User: The target is a bacterial VOC family protein.

Target sequence: MSLGTRRDDAVARRFEMNGHVSWFEVLGSDADRLVAFYAELFGWKLVRMPDMEYHTTAPDWTGVPGGVGKAPEGPGWTTFYVNVDDVEAAIARATAQGGKVMMPKTDLPGGTTIAVVADPEGHPIGLAHSAK

Starting binder sequence: SNYSGIFRLVRVRFADGSIAYIFISVDRDGNTITIYIVIKDKDGNVTKYEIEKTLKPDQKYVEVKLKHGENEIIIRLFRRRQ

Backbone model:
């Protein structure tokens, strides 16, 4: 398996992205049922991650990549991640406008930083930054 | 609010050919964070880790450090003080 076949899965590292959606996410109680639903409806080809109830868009995917999986608890949700230049600044701007932090700023290996905020009506919105 | 789930898949490739798949879930009942790490080495062996952390009000961040062979994964979860 080469790194080239995984470039779409590393879309969170899109440089210069400011305000662009980079990842979609659909979580529910029955991941296999959801995967079958989207395969039948849209022809989505999803790849199951090792030992996880989480499936991602396949390497030949075009457009915004994403995942479909099982929420560990509760009904789950549909959301997306937006690439930003500075996750900390985006959180500050979100909270100043009535948003709330749902998942705090989290630094991950490979220079990726993520967070999740709730908008003023409680919708989860992901934030991501990858080093330029 | 009853939202919880896996927020993001991140792939990390190590120099020895190992790949880590990192998934983070946040429980709705008080900032409990579960980190799922699945490591597949170049020979196809799979090792799973499940790490649970709670962010306390007075902590600036919580660090999860995982060593797997010669590889090290560091994840820092930051709490804003306000």
């Amino acid at each position: 398996m080469s790194l080239g076949t995984r470039r779409d899965d590393a879309v969170a590292r899109r440089f210069e992205m400011n305000g662009h959606v980079s990842w979609f996410e659909v979580l529910g109680s029955d991941a296999d049922r959801l995967v079958a639903f989207y395969a039948e409806l849209f022809g989505w080809k999803l790849v199951r991650m090792p030992d996880m109830e989480y499936h991602t868009t396949a390497p030949d995917w075009t457009g915004v990549p994403g995942g479909v999986g099982k929420a560990p608890e509760g009904p789950g949700w549909t959301t997306f991640y937006v690439n930003v230049d500075d996750v900390e600044a985006a959180i500050a701007r979100a909270t100043a406008q009535g948003g709330k932090v749902m998942m705090p700023k989290t630094d991950l290996p490979g220079g990726t930083t993520i967070a999740v905020v709730a908008d003023p009506e409680g919708h989860p919105i992901g934030l991501a930054h990858s080093a330029k | 609010s009853n939202y919880s789930g896996i927020f993001r898949l991140v792939r990390v490739r190590f120099a020895d050919g190992s790949i880590a798949y990192i998934f983070i879930s946040v429980d709705r009942d008080g900032n409990t964070i579960t980190i799922y790490i699945v490591i597949k080495d170049k020979d196809g062996n799979v090792t799973k880790y499940e790490i649970e952390k709670t962010l306390k009000p007075d902590q600036k961040y919580v660090e999860v450090k995982l060593k797997h062979g010669e590889n090290e994964i560091i994840i820092r979860l930051f709490r804003r003080r306000q």

Expert: All structures and binding effects discussed here are computed predictions that only experiments could confirm.

User: The binder's loop residue Leu9 rests against target Met49, Tyr54 and Thr56. Does L9I push predicted affinity up or down?

Expert: Down, so the starting binder remains the parent sequence. The candidate has no reliably modelled placement. Isoleucine branches closer to the backbone than leucine, which may fit this patch poorly.

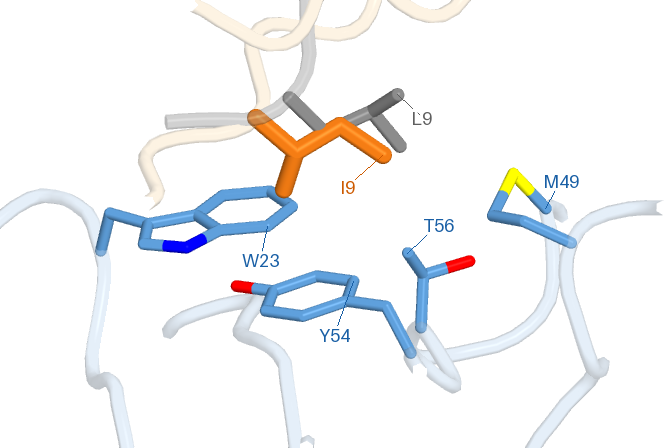
L9I near target Met49, Tyr54 and Thr56, with the old side chain gray, the new one orange and target residues blue. The close-ups each come from a single predicted structure, whose polar contacts are dashed; a bond that most other predictions lack is treated as absent in the text.

User: Binder Val10, in strand 1, touches target Leu108. Quick check on V10A: gain, loss, or wash?

Expert: A predicted loss, and Val10 stays. The binding arrangement becomes uncertain; alanine is probably too short to cover that leucine.

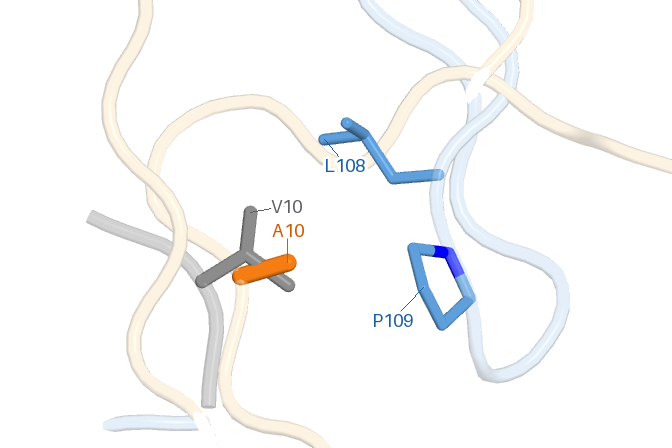
V10A overlaid on the earlier pose, beside target Leu108 and Pro109.

User: Binder loop residue Ile6 touches target Pro72, and Phe23 in strand 2 meets target Met49, Met52 and Tyr54. How is binding affected by I6A+F23R?

Expert: Positively, by prediction, making this the parent sequence. Ala6 still touches Pro72. Arg23 keeps Met52 and Tyr54 and hydrogen-bonds to the backbone of target Lys70, while some binder contacts elsewhere shift. Arginine's long stem and polar tip may suit this site, but neither substitution is tested alone.

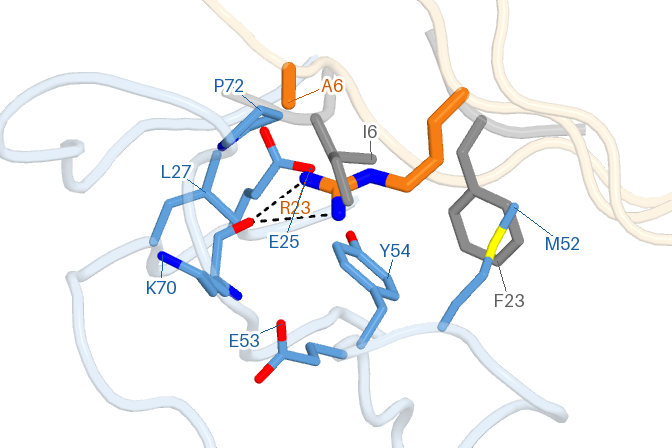
I6A+F23R among target Met52, Tyr54, Lys70 and Pro72.

User: Binder Val46, in strand 4, lies against target Asp51. Should V46T bind worse than the parent sequence?

Expert: No, it is predicted to bind better, and it carries forward. Thr46 hydrogen-bonds to Asp51, and binder Tyr3 gains contact with target Pro124. Threonine resembles valine in shape, but its hydroxyl probably makes a better neighbor for a carboxylate.

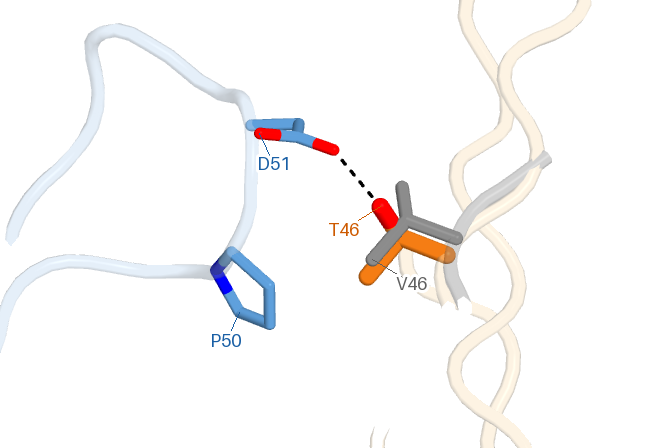
V46T beside target Pro50 and Asp51.

User: Binder Thr46 has that hydrogen bond, while Phe78 in strand 6 pairs backbones with target Lys105 and touches both it and Asp107. What does T46F+F78L do to affinity?

Expert: It sharply reduces predicted affinity, so both are dropped. No dependable complex emerges. Phenylalanine cannot supply threonine's hydrogen bond and leucine offers less surface than a ring, so either could contribute.

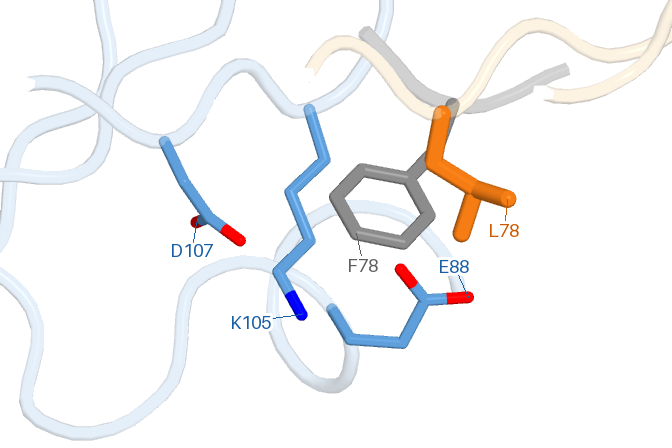
F78L near target Glu88, Lys105 and Asp107.

User: In binder strand 2, Ile22 touches target Pro109, and Arg23 meets target Met52, Tyr54 and Lys70. Following I22T+R23K, how does the candidate compare with the parent sequence?

Expert: It is predicted to bind far worse and is set aside. Its placement is too uncertain to read contacts from. Threonine may weaken the nonpolar contact with proline, though the lysine could also matter.

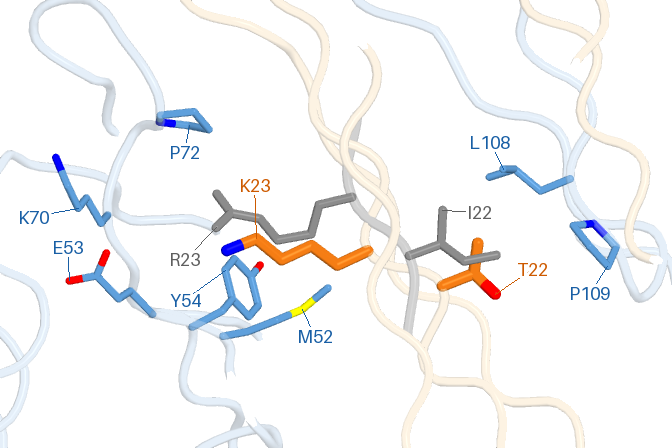
I22T+R23K overlaid on the earlier pose, near target Met52, Tyr54, Lys70 and Pro109.

User: Binder loop residue Arg80 touches target Val101, and Arg23 has the contacts just described. Does R23K+R80A move affinity up or down?

Expert: Neither direction, the prediction suggests, so the parent sequence stands. Lys23 touches target Met52 and bonds to its backbone instead of Lys70's, while Ala80 retains Val101. One hydrogen bond may stand in for another, which casts suspicion on I22T in the previous candidate.

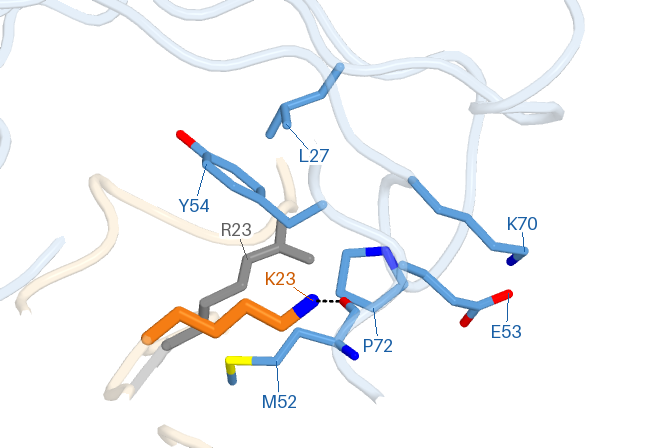
R23K among target Met52, Tyr54, Lys70 and Pro72.

User: Binder loop residue Gly5 grazes target Trp77 and Met103, and Arg76 in strand 6 pairs backbones with target Asp107. Is G5K+R76G a gain, loss, or wash?

Expert: A large predicted loss, with no trustworthy bound structure, and neither is kept. Lysine might crowd the loop, and flexible glycine might loosen the paired strand.

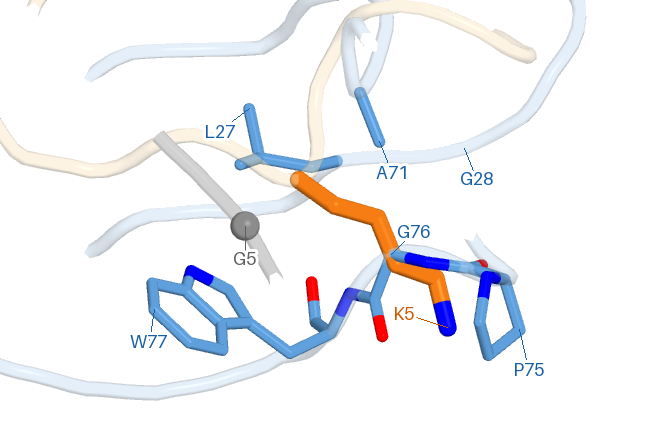
G5K overlaid on the earlier pose, near target Leu27, Pro75 and Trp77.

User: Binder Lys40, in strand 3, contacts target Pro50, and Lys48, in strand 4, brushes target Asp51. How does K40R+K48T affect binding?

Expert: Negatively in the prediction, so both lysines stay. Arg40 only skims Pro50, Thr48 only skims Asp51, and binder Ile24 loses target Thr106. Removing a positive charge near the aspartate may be part of the cost.

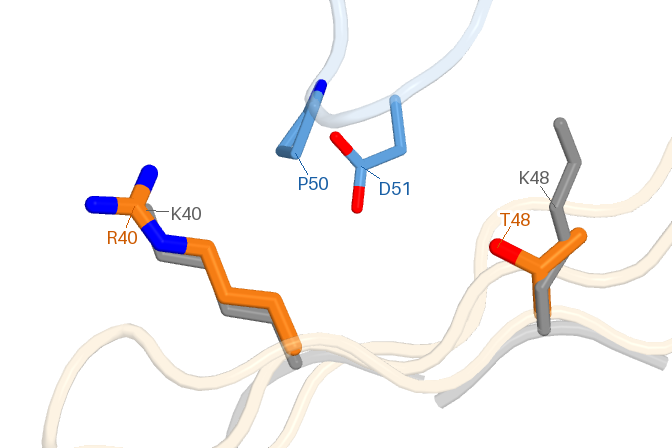
K40R+K48T beside target Pro50 and Asp51.

User: Binder Phe78 lies against target Lys105 and Asp107, and Arg80 against target Val101. Should F78M+R80H bind worse than the parent sequence?

Expert: No, predicted binding is about the same, and the parent sequence is unchanged. Met78 keeps the Lys105 contact and backbone bond but loses Asp107. His80 reaches target Ile91 and Pro104 as well as Val101, so a loss and a gain may cancel.

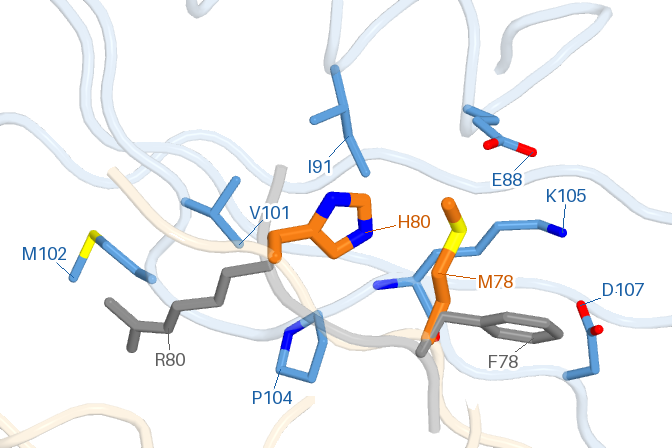
F78M+R80H near target Ile91, Val101, Pro104, Lys105 and Asp107.

User: In the binder's first loop, Ala6 touches target Pro72. Arg8 leans on target Trp23 and Tyr81, with backbone hydrogen bonds to Glu25 and Tyr81. What does A6I+R8L do to affinity?

Expert: It lowers computed affinity and is discarded. Ile6 keeps Pro72 and Leu8 keeps the aromatic contacts, but the Glu25 bond disappears. Binder Tyr3 and Ile24 also lose contacts. Arginine may suit the acidic neighborhood better, although restoring Ile6 could matter too.

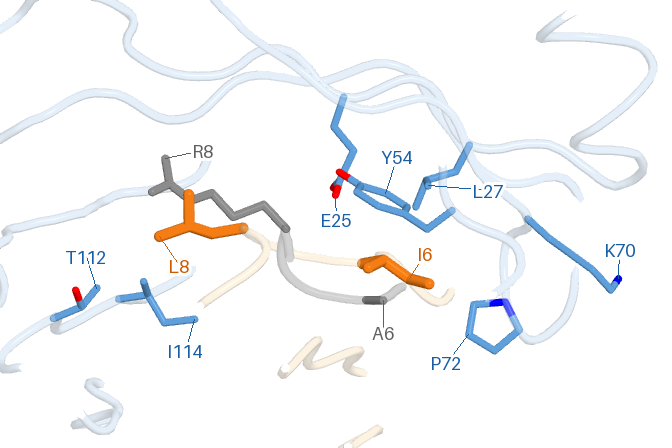
A6I+R8L near target Glu25, Pro72 and Ile114.

User: Binder Lys40 touches target Pro50, and Arg80 touches target Val101. After K40E+R80Q, how does binding compare with the parent sequence?

Expert: It is predicted to be better, and both carry forward. Glu40 retains Pro50, while Gln80 meets target Ile91, Val101 and Pro104. That wider contact may help, but His80 reaches the same residues in a candidate with no net gain, so the credit remains unassigned.

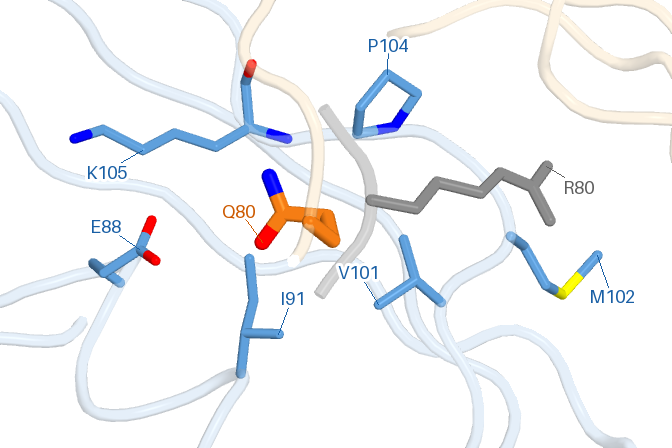
R80Q near target Ile91, Val101 and Pro104.

User: Binder Lys48 now rests against target Asp51. Does K48G push affinity up or down?

Expert: Down, by prediction, so Lys48 remains. Gly48 makes no lasting target contact, and new contacts from binder Ser4 and Leu55 apparently fail to compensate. Glycine may both remove a charge attraction and destabilize the strand.

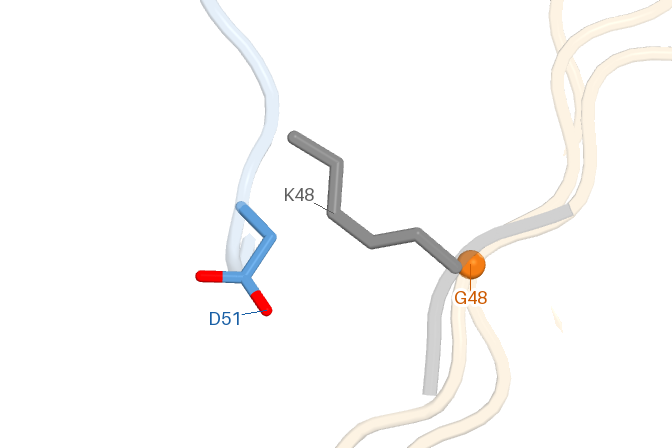
K48G beside target Asp51.

User: Binder Tyr36, in strand 3, sits against target Pro72. Quick check on Y36G: gain, loss, or wash?

Expert: A computed loss, and Tyr36 stays. Gly36 merely grazes target Met52. Binder Phe7 loses target Met103 and Val116, and Lys48 loses target Asp51, although binder Arg81 gains a salt bridge to target Glu88. The ring may help seat the wider interface.

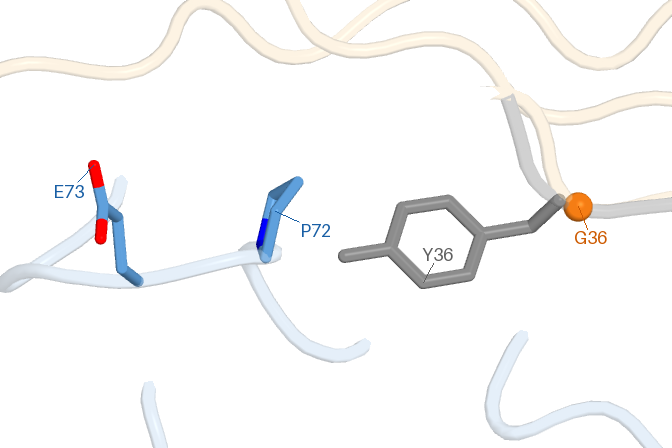
Y36G near target Pro72 and Glu73.

User: Binder Leu77, in strand 6, contacts target Thr106. How is binding affected by L77M?

Expert: Positively, as modelled, and this becomes the parent sequence. Met77 touches target Pro104 instead, while binder Ile73 eases away from target Pro109. The flexible, unbranched methionine may settle more readily against the proline ring.

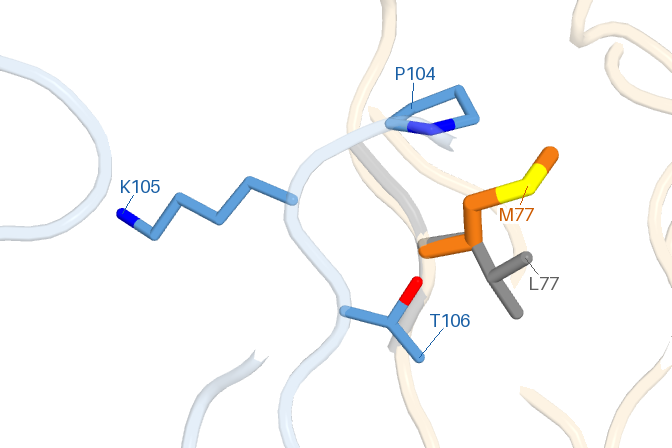
L77M beside target Pro104, Lys105 and Thr106.

User: Binder Arg23 touches target Met52, Tyr54 and Pro72 and bonds to Lys70, while Met77 meets target Pro104. Should R23K+M77L bind worse than the parent sequence?

Expert: Yes, it is expected to bind worse, so neither is adopted. Lys23 again engages only Met52, and Leu77 returns to target Thr106. Undoing the favorable methionine substitution is a likely cause, since lysine appears tolerated alongside R80A.

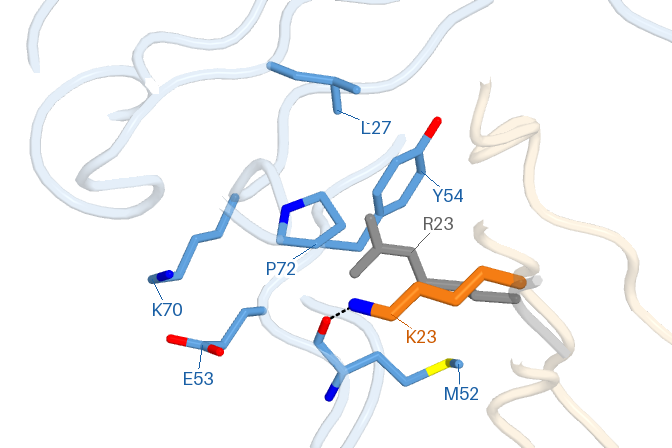
R23K near target Met52, Tyr54, Lys70 and Pro72.

User: Binder Arg11, in strand 1, brushes target Met49 and Thr56, and Phe78 lies against target Lys105 and Asp107. What does R11Y+F78L do to affinity?

Expert: It greatly reduces predicted affinity, and the parent sequence stands. Tyr11 has no consistent target partner. Leu78 keeps Lys105 and the backbone bond but loses Asp107. Met78 loses that too, so the contacts do not explain a drop this large. Both candidates containing F78L fare very poorly, making leucine suspect without isolating it.

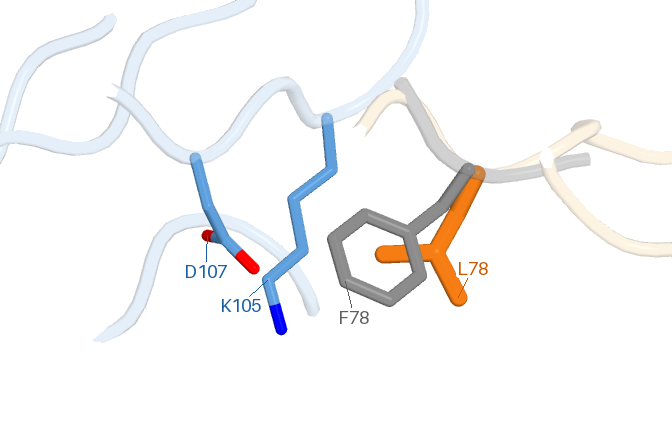
F78L beside target Lys105 and Asp107.

User: Binder Ile74, in strand 6, only skims target Asp107, Leu108 and Pro109. Following I74F, how does the candidate compare?

Expert: It is predicted to bind comparably, and Ile74 is retained. Phe74 is just as peripheral, which probably explains the tolerance. Added contacts from binder Tyr3 and Ile73 bring no clear benefit.

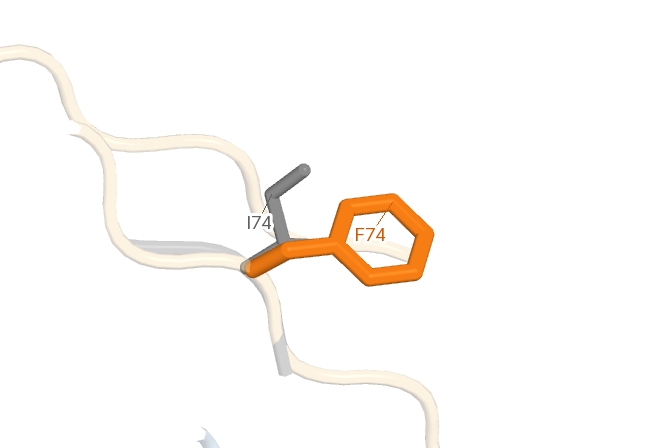
I74F, with no target residue close enough to be drawn.

User: Next along the binder strand, Ile73 lightly touches target Pro109. Does I73V move affinity up or down?

Expert: Neither, it seems from the prediction, so Ile73 stays. Val73 sits more fully against Pro109, suggesting that either branched nonpolar side chain is adequate.

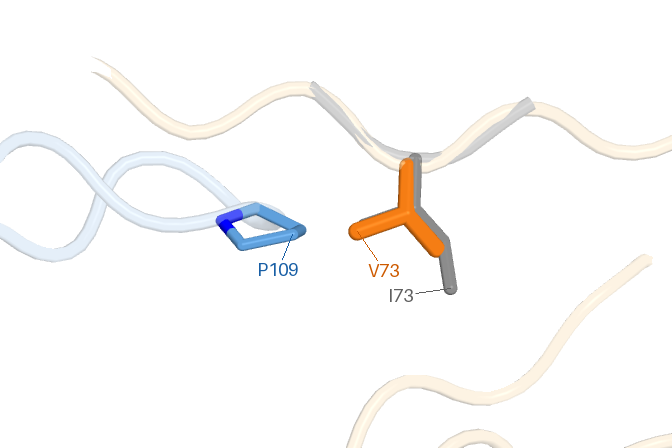
I73V beside target Pro109.

User: Which design comes out best overall?

Expert: The one carrying I6A+F23R+K40E+V46T+L77M+R80Q. It is predicted to bind far better than the starting binder, and its interface is modelled with confidence.

Final binder sequence: SNYSGAFRLVRVRFADGSIAYIRISVDRDGNTITIYIVIEDKDGNTTKYEIEKTLKPDQKYVEVKLKHGENEIIIRMFRQRQ

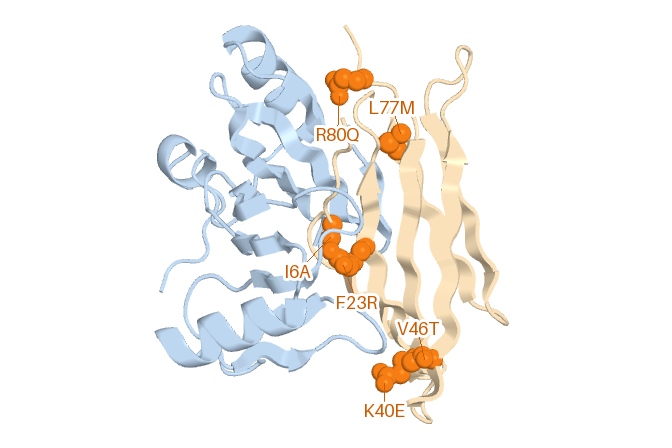
The whole final complex, with the target pale blue, the binder pale orange and side chains that differ from the start as orange spheres.

User: What does this target want from a binder?

Expert: The predictions favor well-fitted nonpolar contacts. Binder Phe7 covers target Tyr81, Met103, Ile114 and Val116, and binder Leu9 meets target Met49 and Tyr54. Binder Val10, Ile22 and Tyr36 rest on target Leu108, Pro109 and Pro72, respectively. Binder strand 6 pairs with the target backbone at Lys105 and Asp107, with methionine favored at position 77 and phenylalanine, or possibly methionine, at 78.

Polar side chains are favored where they have partners: binder Thr46 and Lys48 beside target Asp51, and binder Arg23 reaching the backbone of target Lys70. Binder Arg8 also seems worth keeping against target Trp23 and Tyr81. The binder's Ala6, Arg23, Glu40 and Gln80 are supported only as members of pairs, while positions 73 and 74 look tolerant.

The predictions argue against isoleucine at binder position 9, alanine at 10 and glycine at strand positions 36 and 48. From paired substitutions, and so less certainly, they also discourage threonine at 22, phenylalanine at 46, glycine at 76 and leucine at 78.